Engineer: What surface does this minibinder cover on its target, a putative pre-16S rRNA nuclease from Betaproteobacteria?

The target is MLKPMALITPITAMAFDYGTRRVGVAVGNSVTKAGEPLKTIAAPNSDTLFKDIEQLLAEWQPNQLVVGHPTHPDGAPHEMTAKAIRFGNQLHGRFQLPVAWVDERYTSAVLEGDAQMRDNLDAHSATLILEQYFSELDTNLNTKAAD

The starting binder is MSIAEIFEAMYELLYEIADNPRYREAIKQLIKELKDVQKNPELAERAAYLRRQAIKLIELVQEEQKRIAAQ

Backbone model:
Amino acid sequence: MLKPMALITPITAMAFDYGTRRVGVAVGNSVTKAGEPLKTIAAPNSDTLFKDIEQLLAEWQPNQLVVGHPTHPDGAPHEMTAKAIRFGNQLHGRFQLPVAWVDERYTSAVLEGDAQMRDNLDAHSATLILEQYFSELDTNLNTKAAD
Amino acid sequence: MSIAEIFEAMYELLYEIADNPRYREAIKQLIKELKDVQKNPELAERAAYLRRQAIKLIELVQEEQKRIAAQ
């Protein structure tokens, strides 16, 4: 072997499907690439929301945060895009953890047939955001290894 | 099966694959996290999650071994 086997550094990631009334949360591991729904936070104000998130971070101790940003299917900006970006910046500023953003076009198209608003739906959407993040990590690693 | 017996069974399976050159850091980290949550019964949801992650990791290693053996 010309190069030693690359060591996989595991990332425990927590993903957020941000909404103004509810935030879906999922957790997963970069090695298994499987996300699991964790909960939906029903927190209409900022202080309550970030208190709940702080408790989740203390319990689950992720080392990477992930936030979905909505876009229309054609790539046009969604009205929620700026709010999702601000939410991710607040996560970084408050908790000093790295934040990655994921384009929801690849997850939103899968969910369009599911119009029902339920608590598990938001957490399930966060699971898809997280799994898209892991897919993007694989693409970067494969591109680099192909060099 | 008791909770302690479940953890010991998980450790046995993980130790059997712990020297895998690709996954050894992930296996070591998972064992550490399993031990951390085993000490704290308030972390039952995380413990269940970690046991599911352990099963998935074991399956990944076994599939890798099958692919290598078939080459």
């Amino acid at each position: 072997m010309l190069k030693p086997m690359a060591l996989i550094t595991p990332i425990t990631a927590m993903a957020f499907d941000y909404g103004t009334r509810r935030v879906g949360v999922a957790v997963g591991n970069s090695v298994t690439k499987a996300g699991e729904p964790l909960k939906t936070i029903a927190a209409p104000n900022s202080d309550t929301l970030f208190k709940d998130i702080e408790q989740l971070l203390a319990e689950w101790q992720p080392n990477q945060l992930v936030v979905g940003h909505p876009t229309h299917p054609d790539g046009a900006p969604h009205e929620m895009t700026a709010k999702a970006i601000r939410f991710g910046n607040q996560l970084h500023g408050r908790f000093q953890l790295p934040v990655a953003w994921v384009d929801e076009r690849y997850t939103s198209a899968v969910l369009e047939g599911d119009a029902q608003m339920r608590d598990n739906l938001d957490a399930h959407s966060a699971t898809l955001i997280l799994e898209q993040y892991f897919s993007e990590l694989d693409t970067n690693l494969n591109t680099k290894a192909a060099d | 099966m008791s909770i302690a017996e479940i953890f010991e069974a998980m450790y046995e399976l993980l130790y059997e694959i712990a020297d895998n050159p690709r996954y050894r850091e992930a296996i070591k980290q998972l064992i550490k996290e399993l031990k951390d949550v085993q000490k704290n019964p308030e972390l039952a949801e995380r413990a269940a999650y970690l046991r599911r992650q352990a099963i998935k990791l074991i399956e990944l290693v076994q599939e890798e071994q099958k692919r290598i053996a078939a080459q």

Analyst: Its second and third helices cover target strand residues including V27, G28, A34 and E36, loop residues V31 and T32, and helix residues E59 and W60. All structures and binding effects here are computed and would need experimental confirmation.

Engineer: Take binder mutations P to E at position 21 and E to Q at position 45. What happens?

Analyst: P21 grazes target M5 and L7; E45 sits near target E59. By the model, this design is more likely to bind, and it becomes the working design. E21 meets target I8, and Q45 meets target W60. Removing repulsion between two acids may contribute.

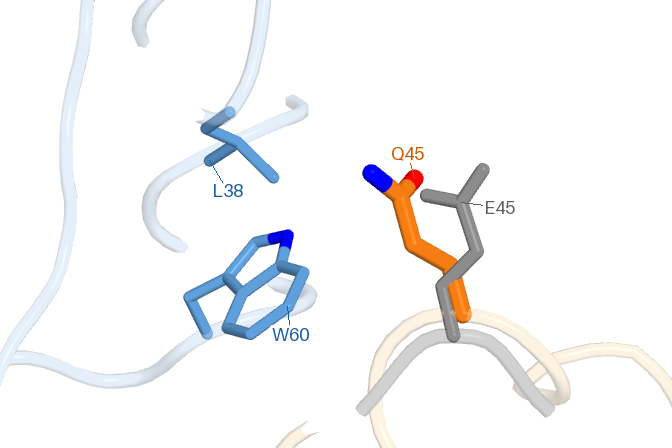
E to Q at position 45, old side chain gray and new orange, with target L38 and W60 blue. Dashes in these pictures mark polar contacts in a single prediction; the text counts only contacts that most of the models share.

Engineer: What about R to E at position 22 and E to G at position 33?

Analyst: R22 hydrogen-bonds to the target's S30 backbone and touches its V31; E33 brushes target T12. Predicted binding is less likely. E22 keeps only the V31 contact, and G33 has no steady partner. Glycine may loosen the second helix.

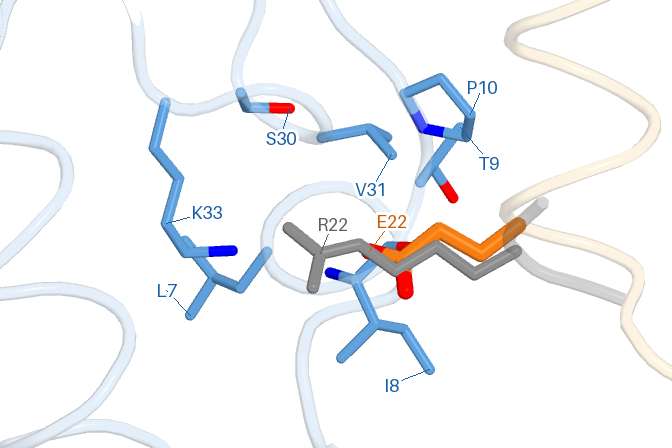
R to E at position 22, with target S30, V31 and K33.

Engineer: And Y to W at position 49 with L to I at position 57?

Analyst: On the third helix, Y49 lies against target V27, G28, E36 and W60, and L57 against target T32. The model finds binding less likely. Both replacements add contacts, but binder Q53 loses a hydrogen bond to target A34, so the larger ring may disturb the fit.

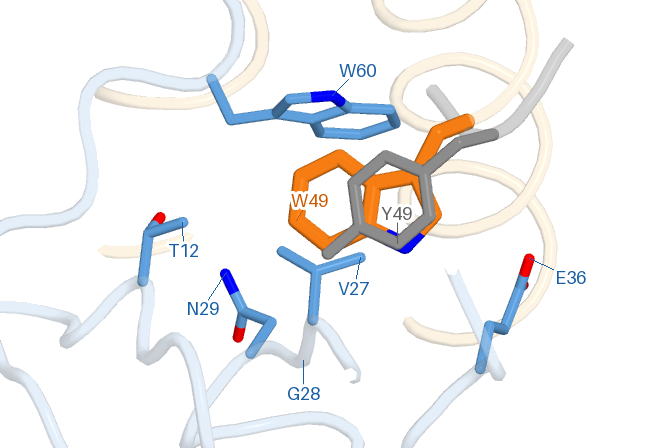
Y to W at position 49, with target T12, V27 and W60.

Engineer: A to M at position 26 and Q to V at position 53?

Analyst: A26 touches target P10 and V31; Q53 hydrogen-bonds to target T32 and the A34 backbone. This design is less likely to bind, by the model. V53 meets target N29 and V31, the binder shifts, and other contacts disappear. Branched valine may suit this helical site poorly.

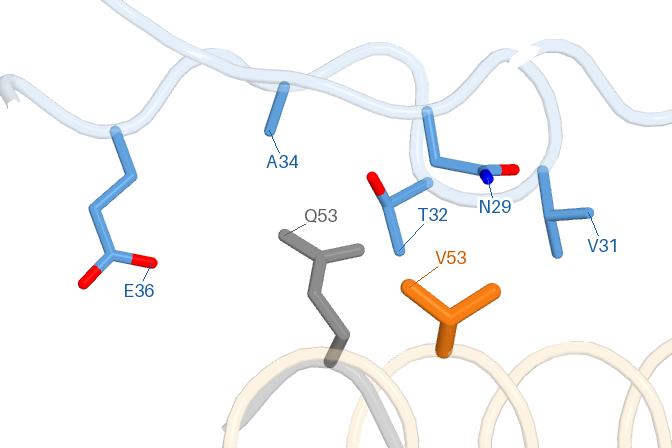
Q to V at position 53, with target N29, V31 and T32.

Engineer: Q to M at position 29 with E to H at position 33?

Analyst: Q29, on the second helix, touches target P10 and hydrogen-bonds to target T12, which E33 skims. Binding becomes far less likely in the model, with no reliable placement. Methionine's inability to keep that bond may matter.

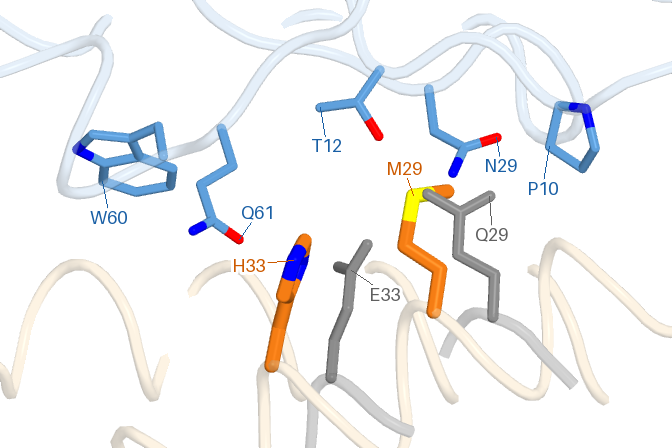
Q to M at position 29 and E to H at position 33, with target P10 and T12.

Engineer: How about R to Y at position 22 and R to M at position 51?

Analyst: R22 bonds to the target's S30 backbone; R51 has no lasting contact. The prediction makes binding less likely. Y22 touches target I8, P10 and V31 and bonds to S30, but binder Q53 loses its backbone partner, suggesting altered seating.

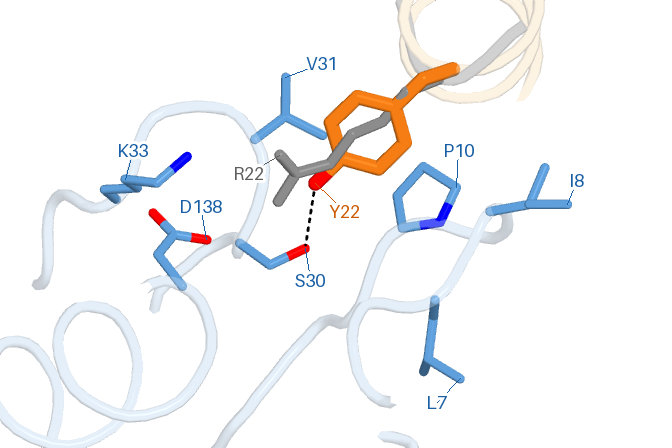
R to Y at position 22, with target I8, P10 and S30.

Engineer: A to E at position 26 and R to K at position 46?

Analyst: A26 rests against target P10 and V31; R46 touches target W60 and bonds to the E59 backbone. By the model, the pair is less likely to bind. Those contacts persist, and E26 adds a hydrogen bond to target N29, so the contacts don't explain it.

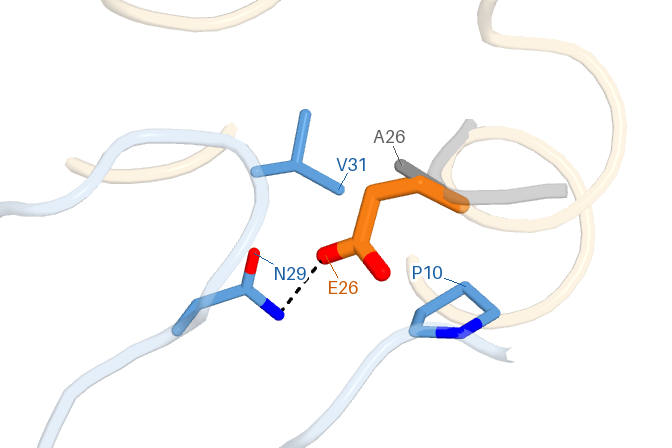
A to E at position 26, with target P10, N29 and V31.

Engineer: A to D at position 26 with Q to H at position 29?

Analyst: Both original residues touch target P10, and Q29 bonds to target T12. The model rates this far less likely to bind and cannot place it confidently. Aspartate may fit badly beside nonpolar residues, and it favors helices less than alanine.

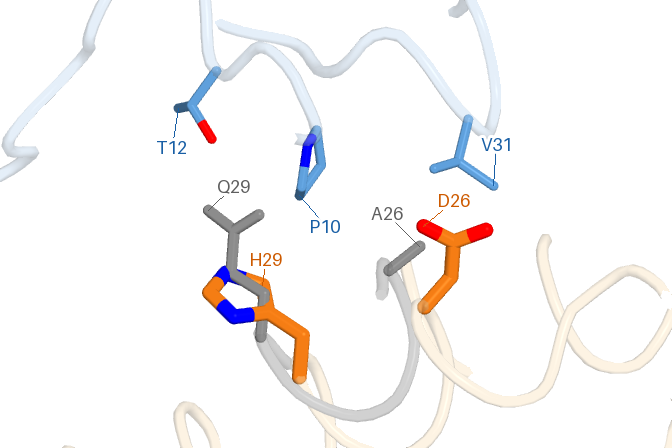
A to D at position 26 and Q to H at position 29, with target P10, T12 and V31.

Engineer: What of Q to S at position 29 and L to E at position 57?

Analyst: Q29 reaches target T12, while L57 leans on target T32. Modelled binding is far less likely, with no dependable arrangement. Serine may be too short, or glutamate too polar to replace leucine.

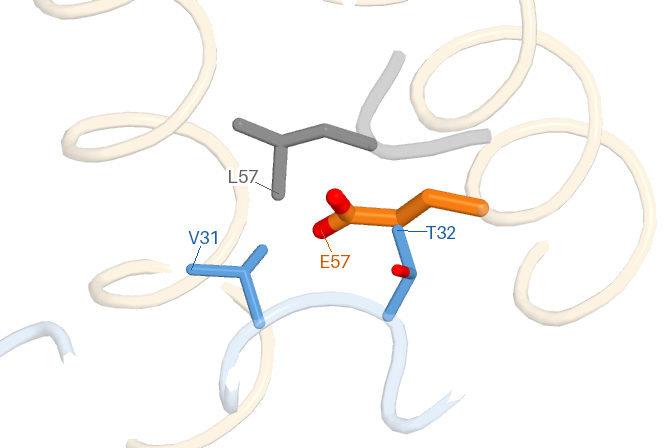
L to E at position 57, with target V31 and T32.

Engineer: R to I at position 22 and K to E at position 56?

Analyst: R22 contacts target S30 and V31; K56 contacts target A34. This is far less likely to bind, the model says, and its placement is uncertain. Both mutations remove positive charge, possibly unfavorable at a site containing target E36.

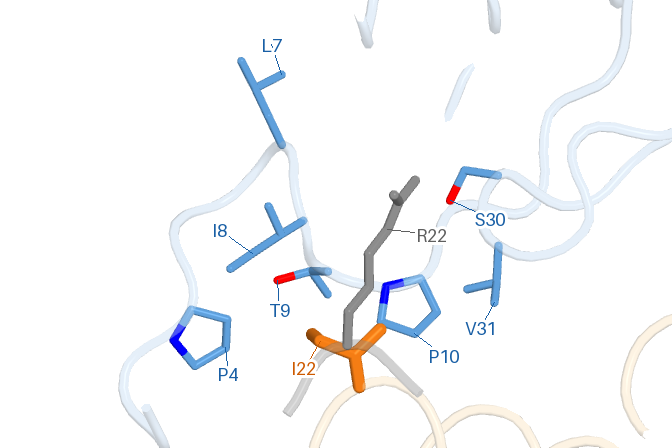
R to I at position 22, with target S30 and V31.

Engineer: E to Y at position 21 with L to D at position 60?

Analyst: E21 touches target I8, and binder L60 touches target T32. The computed chance of binding falls sharply, leaving no trustworthy complex. A short, charged side chain may spoil leucine's packing.

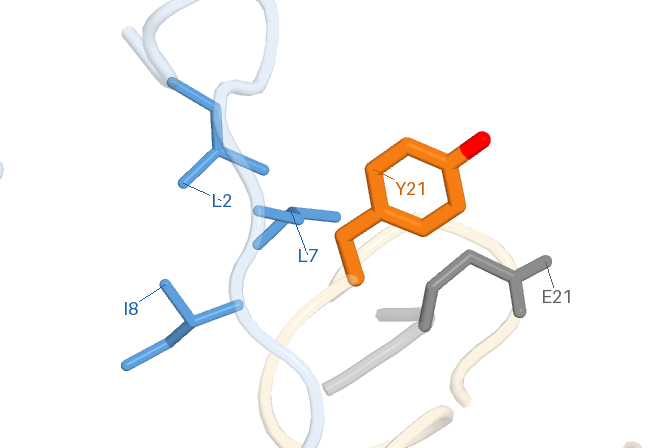
E to Y at position 21, with target L7 and I8.

Engineer: And Q to R at position 53 with K to R at position 56?

Analyst: Q53 bonds to target T32 and A34; K56 also touches that alanine. The model makes binding far less likely and offers no firm geometry. Two bulky positive groups a helical turn apart may crowd this patch.

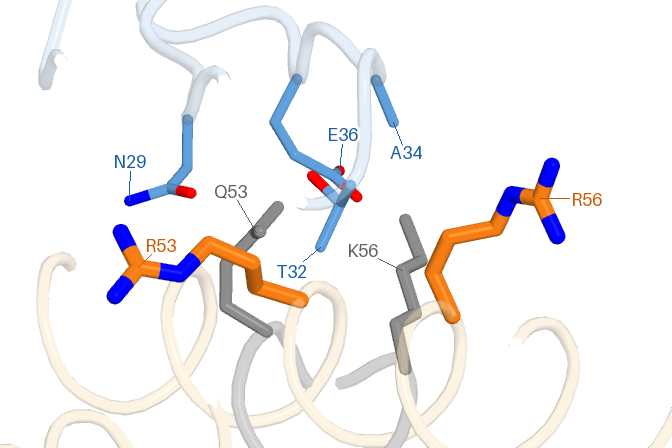
Q to R at position 53 and K to R at position 56, with target T32 and A34.

Engineer: L to I at position 43 and Y to M at position 49?

Analyst: L43, in a binder loop, touches target E59; Y49 spans the target strands and W60. This design is predicted far less likely to bind, with no clear docking. Losing the broad aromatic ring is a plausible cause.

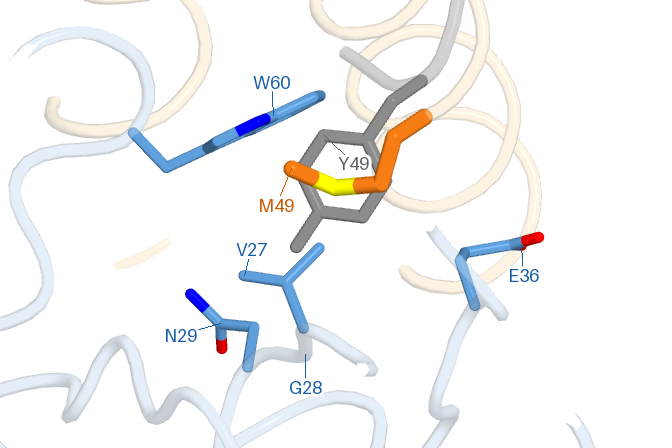
Y to M at position 49, with target V27, G28 and W60.

Engineer: Y to L at position 15 and L to S at position 43?

Analyst: Y15, on the first helix, has no steady target contact; L43 lies against target E59. The model finds this more likely to bind, so both mutations enter the working design. S43 hydrogen-bonds to target E59, and Q45 to the target's L38 backbone. A hydroxyl probably suits the acid better than leucine does, though neither mutation is tested alone.

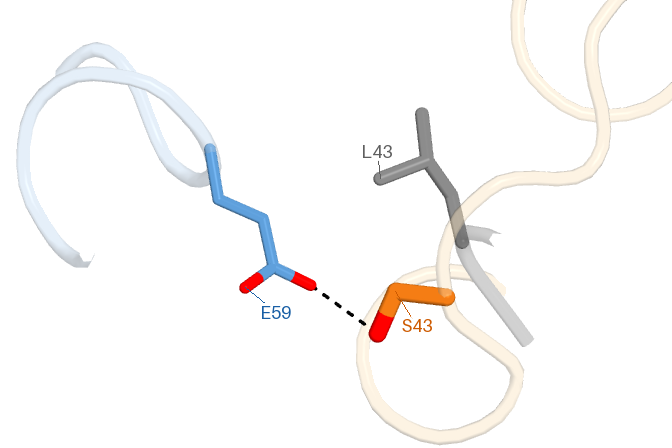
L to S at position 43, with target E59.

Engineer: How about Q to F at position 53 with K to R at position 56?

Analyst: Q53 still bonds to target T32 and A34, and K56 touches the latter. Binding is less likely, by the model. F53 meets target N29 and T32, and R56 adds T32, but binder Y49 loses target G28. The rigid ring may displace neighboring packing.

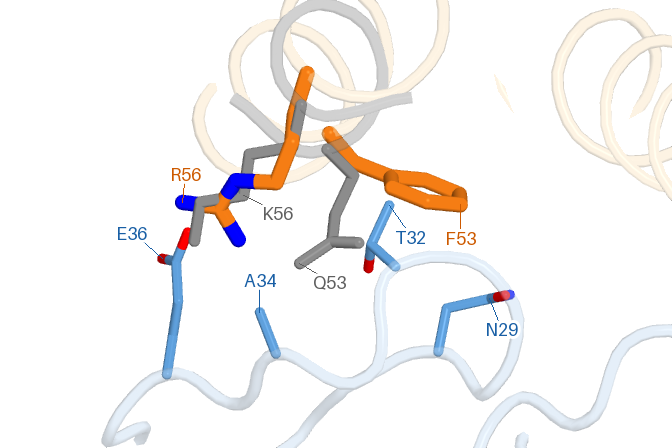
Q to F at position 53 and K to R at position 56, with target N29, T32 and A34.

Engineer: R to E at position 22 and K to E at position 35?

Analyst: R22 contacts target S30 and V31; K35 has no stable partner. Predicted binding is about as likely as before, and the working design stays. E22 keeps only target V31. Arginine's hydrogen bond seems dispensable here, hinting that G33 contributed to the earlier decline.

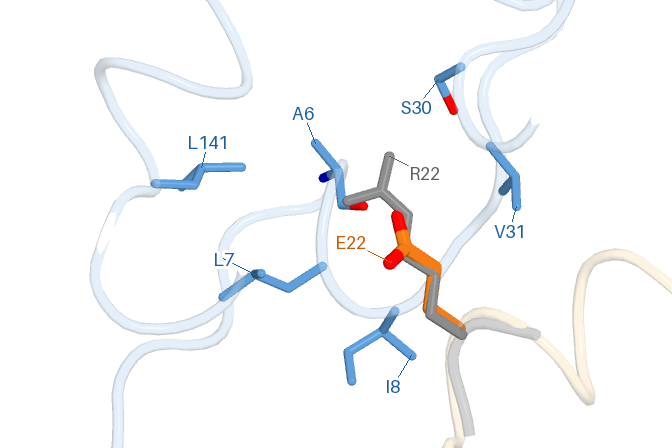
R to E at position 22, with target S30 and V31.

Engineer: R to Y at position 22 with Y to G at position 49?

Analyst: R22 meets the target loop, and Y49 its strands and W60. The model judges binding far less likely and settles on no convincing position. Glycine removes the ring and may also weaken the helix.

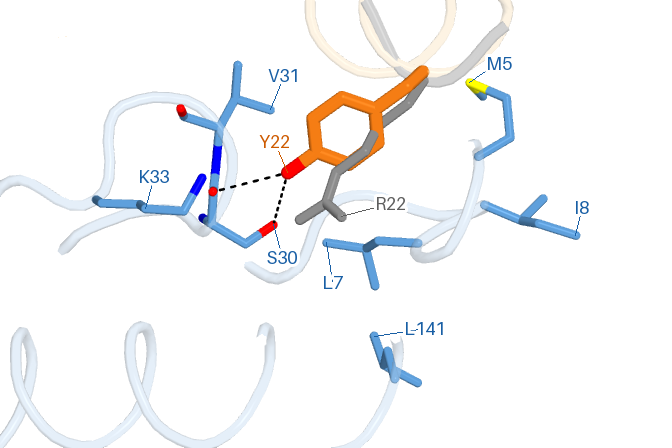
R to Y at position 22, with target S30 and V31.

Engineer: E to Q at position 25 and Q to M at position 53?

Analyst: E25 touches target I8 and P10; Q53 bonds to target T32 and A34. This is more likely to bind, by the model, and becomes the working design. Q25 grazes target I11, while M53 nestles against target N29, T32 and A34. Flexible methionine may fit well enough to offset the lost hydrogen bonds, although Q25 could contribute.

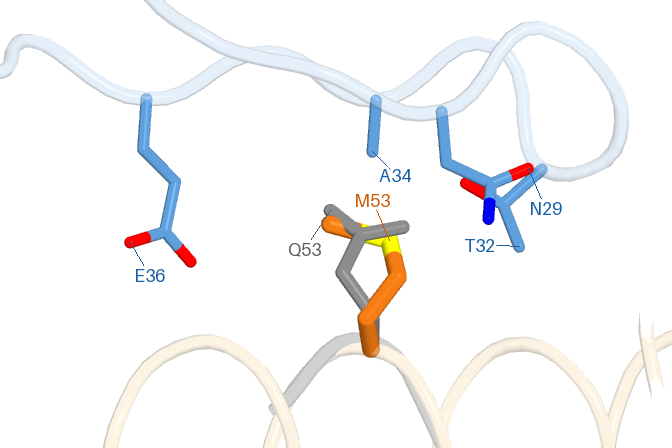
Q to M at position 53, with target N29, T32 and A34.

Engineer: R to H at position 46 and L to N at position 57?

Analyst: R46 lies along target E59 and W60, and L57 against target T32. The prediction is that binding is far less likely, with the interface unresolved. Histidine may lack the reach, or asparagine the nonpolar surface.

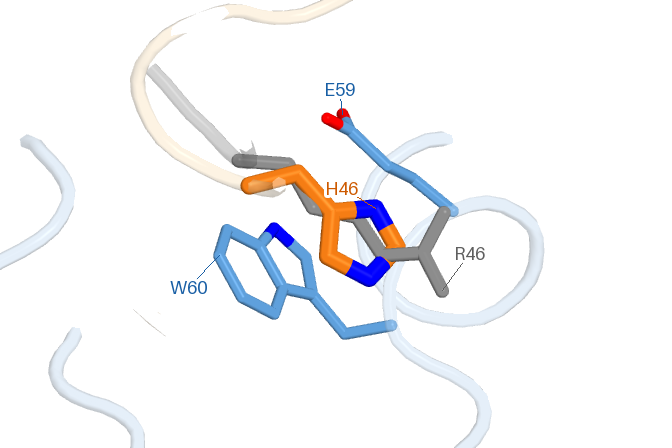
R to H at position 46, with target E59 and W60.

Engineer: Which design comes out best?

Analyst: The one carrying L15, E21, Q25, S43, Q45 and M53. By the model, it is far more likely to bind than the start, with a confidently predicted interface.

Its sequence is MSIAEIFEAMYELLLEIADNERYRQAIKQLIKELKDVQKNPESAQRAAYLRRMAIKLIELVQEEQKRIAAQ

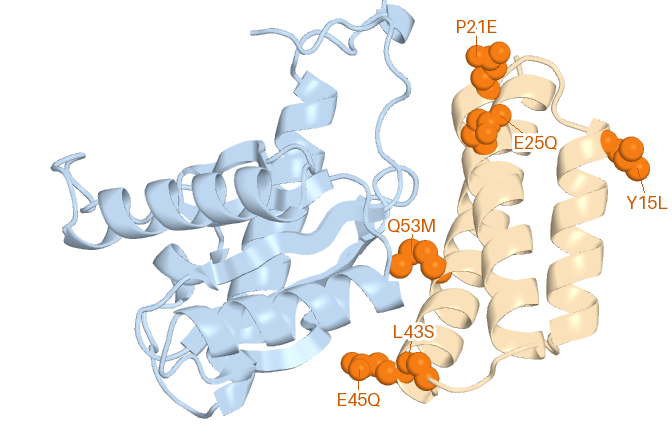
The final complex, target pale blue and binder pale orange, with side chains changed from the start as orange spheres.

Engineer: What does this target want from a binder?

Analyst: The predictions favor tyrosine at binder position 49, against the target strands and W60, and flexible methionine at 53, against target N29, T32 and A34. Around target E59, they favor a small hydrogen-bonding residue at 43, a neutral amide at 45 and arginine at 46. Binder R52, never varied, forms a salt bridge with target E36. Along the target loops, they favor keeping the binder's small A26, polar Q29, long K56 and nonpolar L57 and L60.

They disfavor replacing Y49 or Q29, enlarging A26, putting polar residues at 57 or 60, and using valine, phenylalanine or arginine at 53. Because the mutations come in pairs, each preference remains an inference.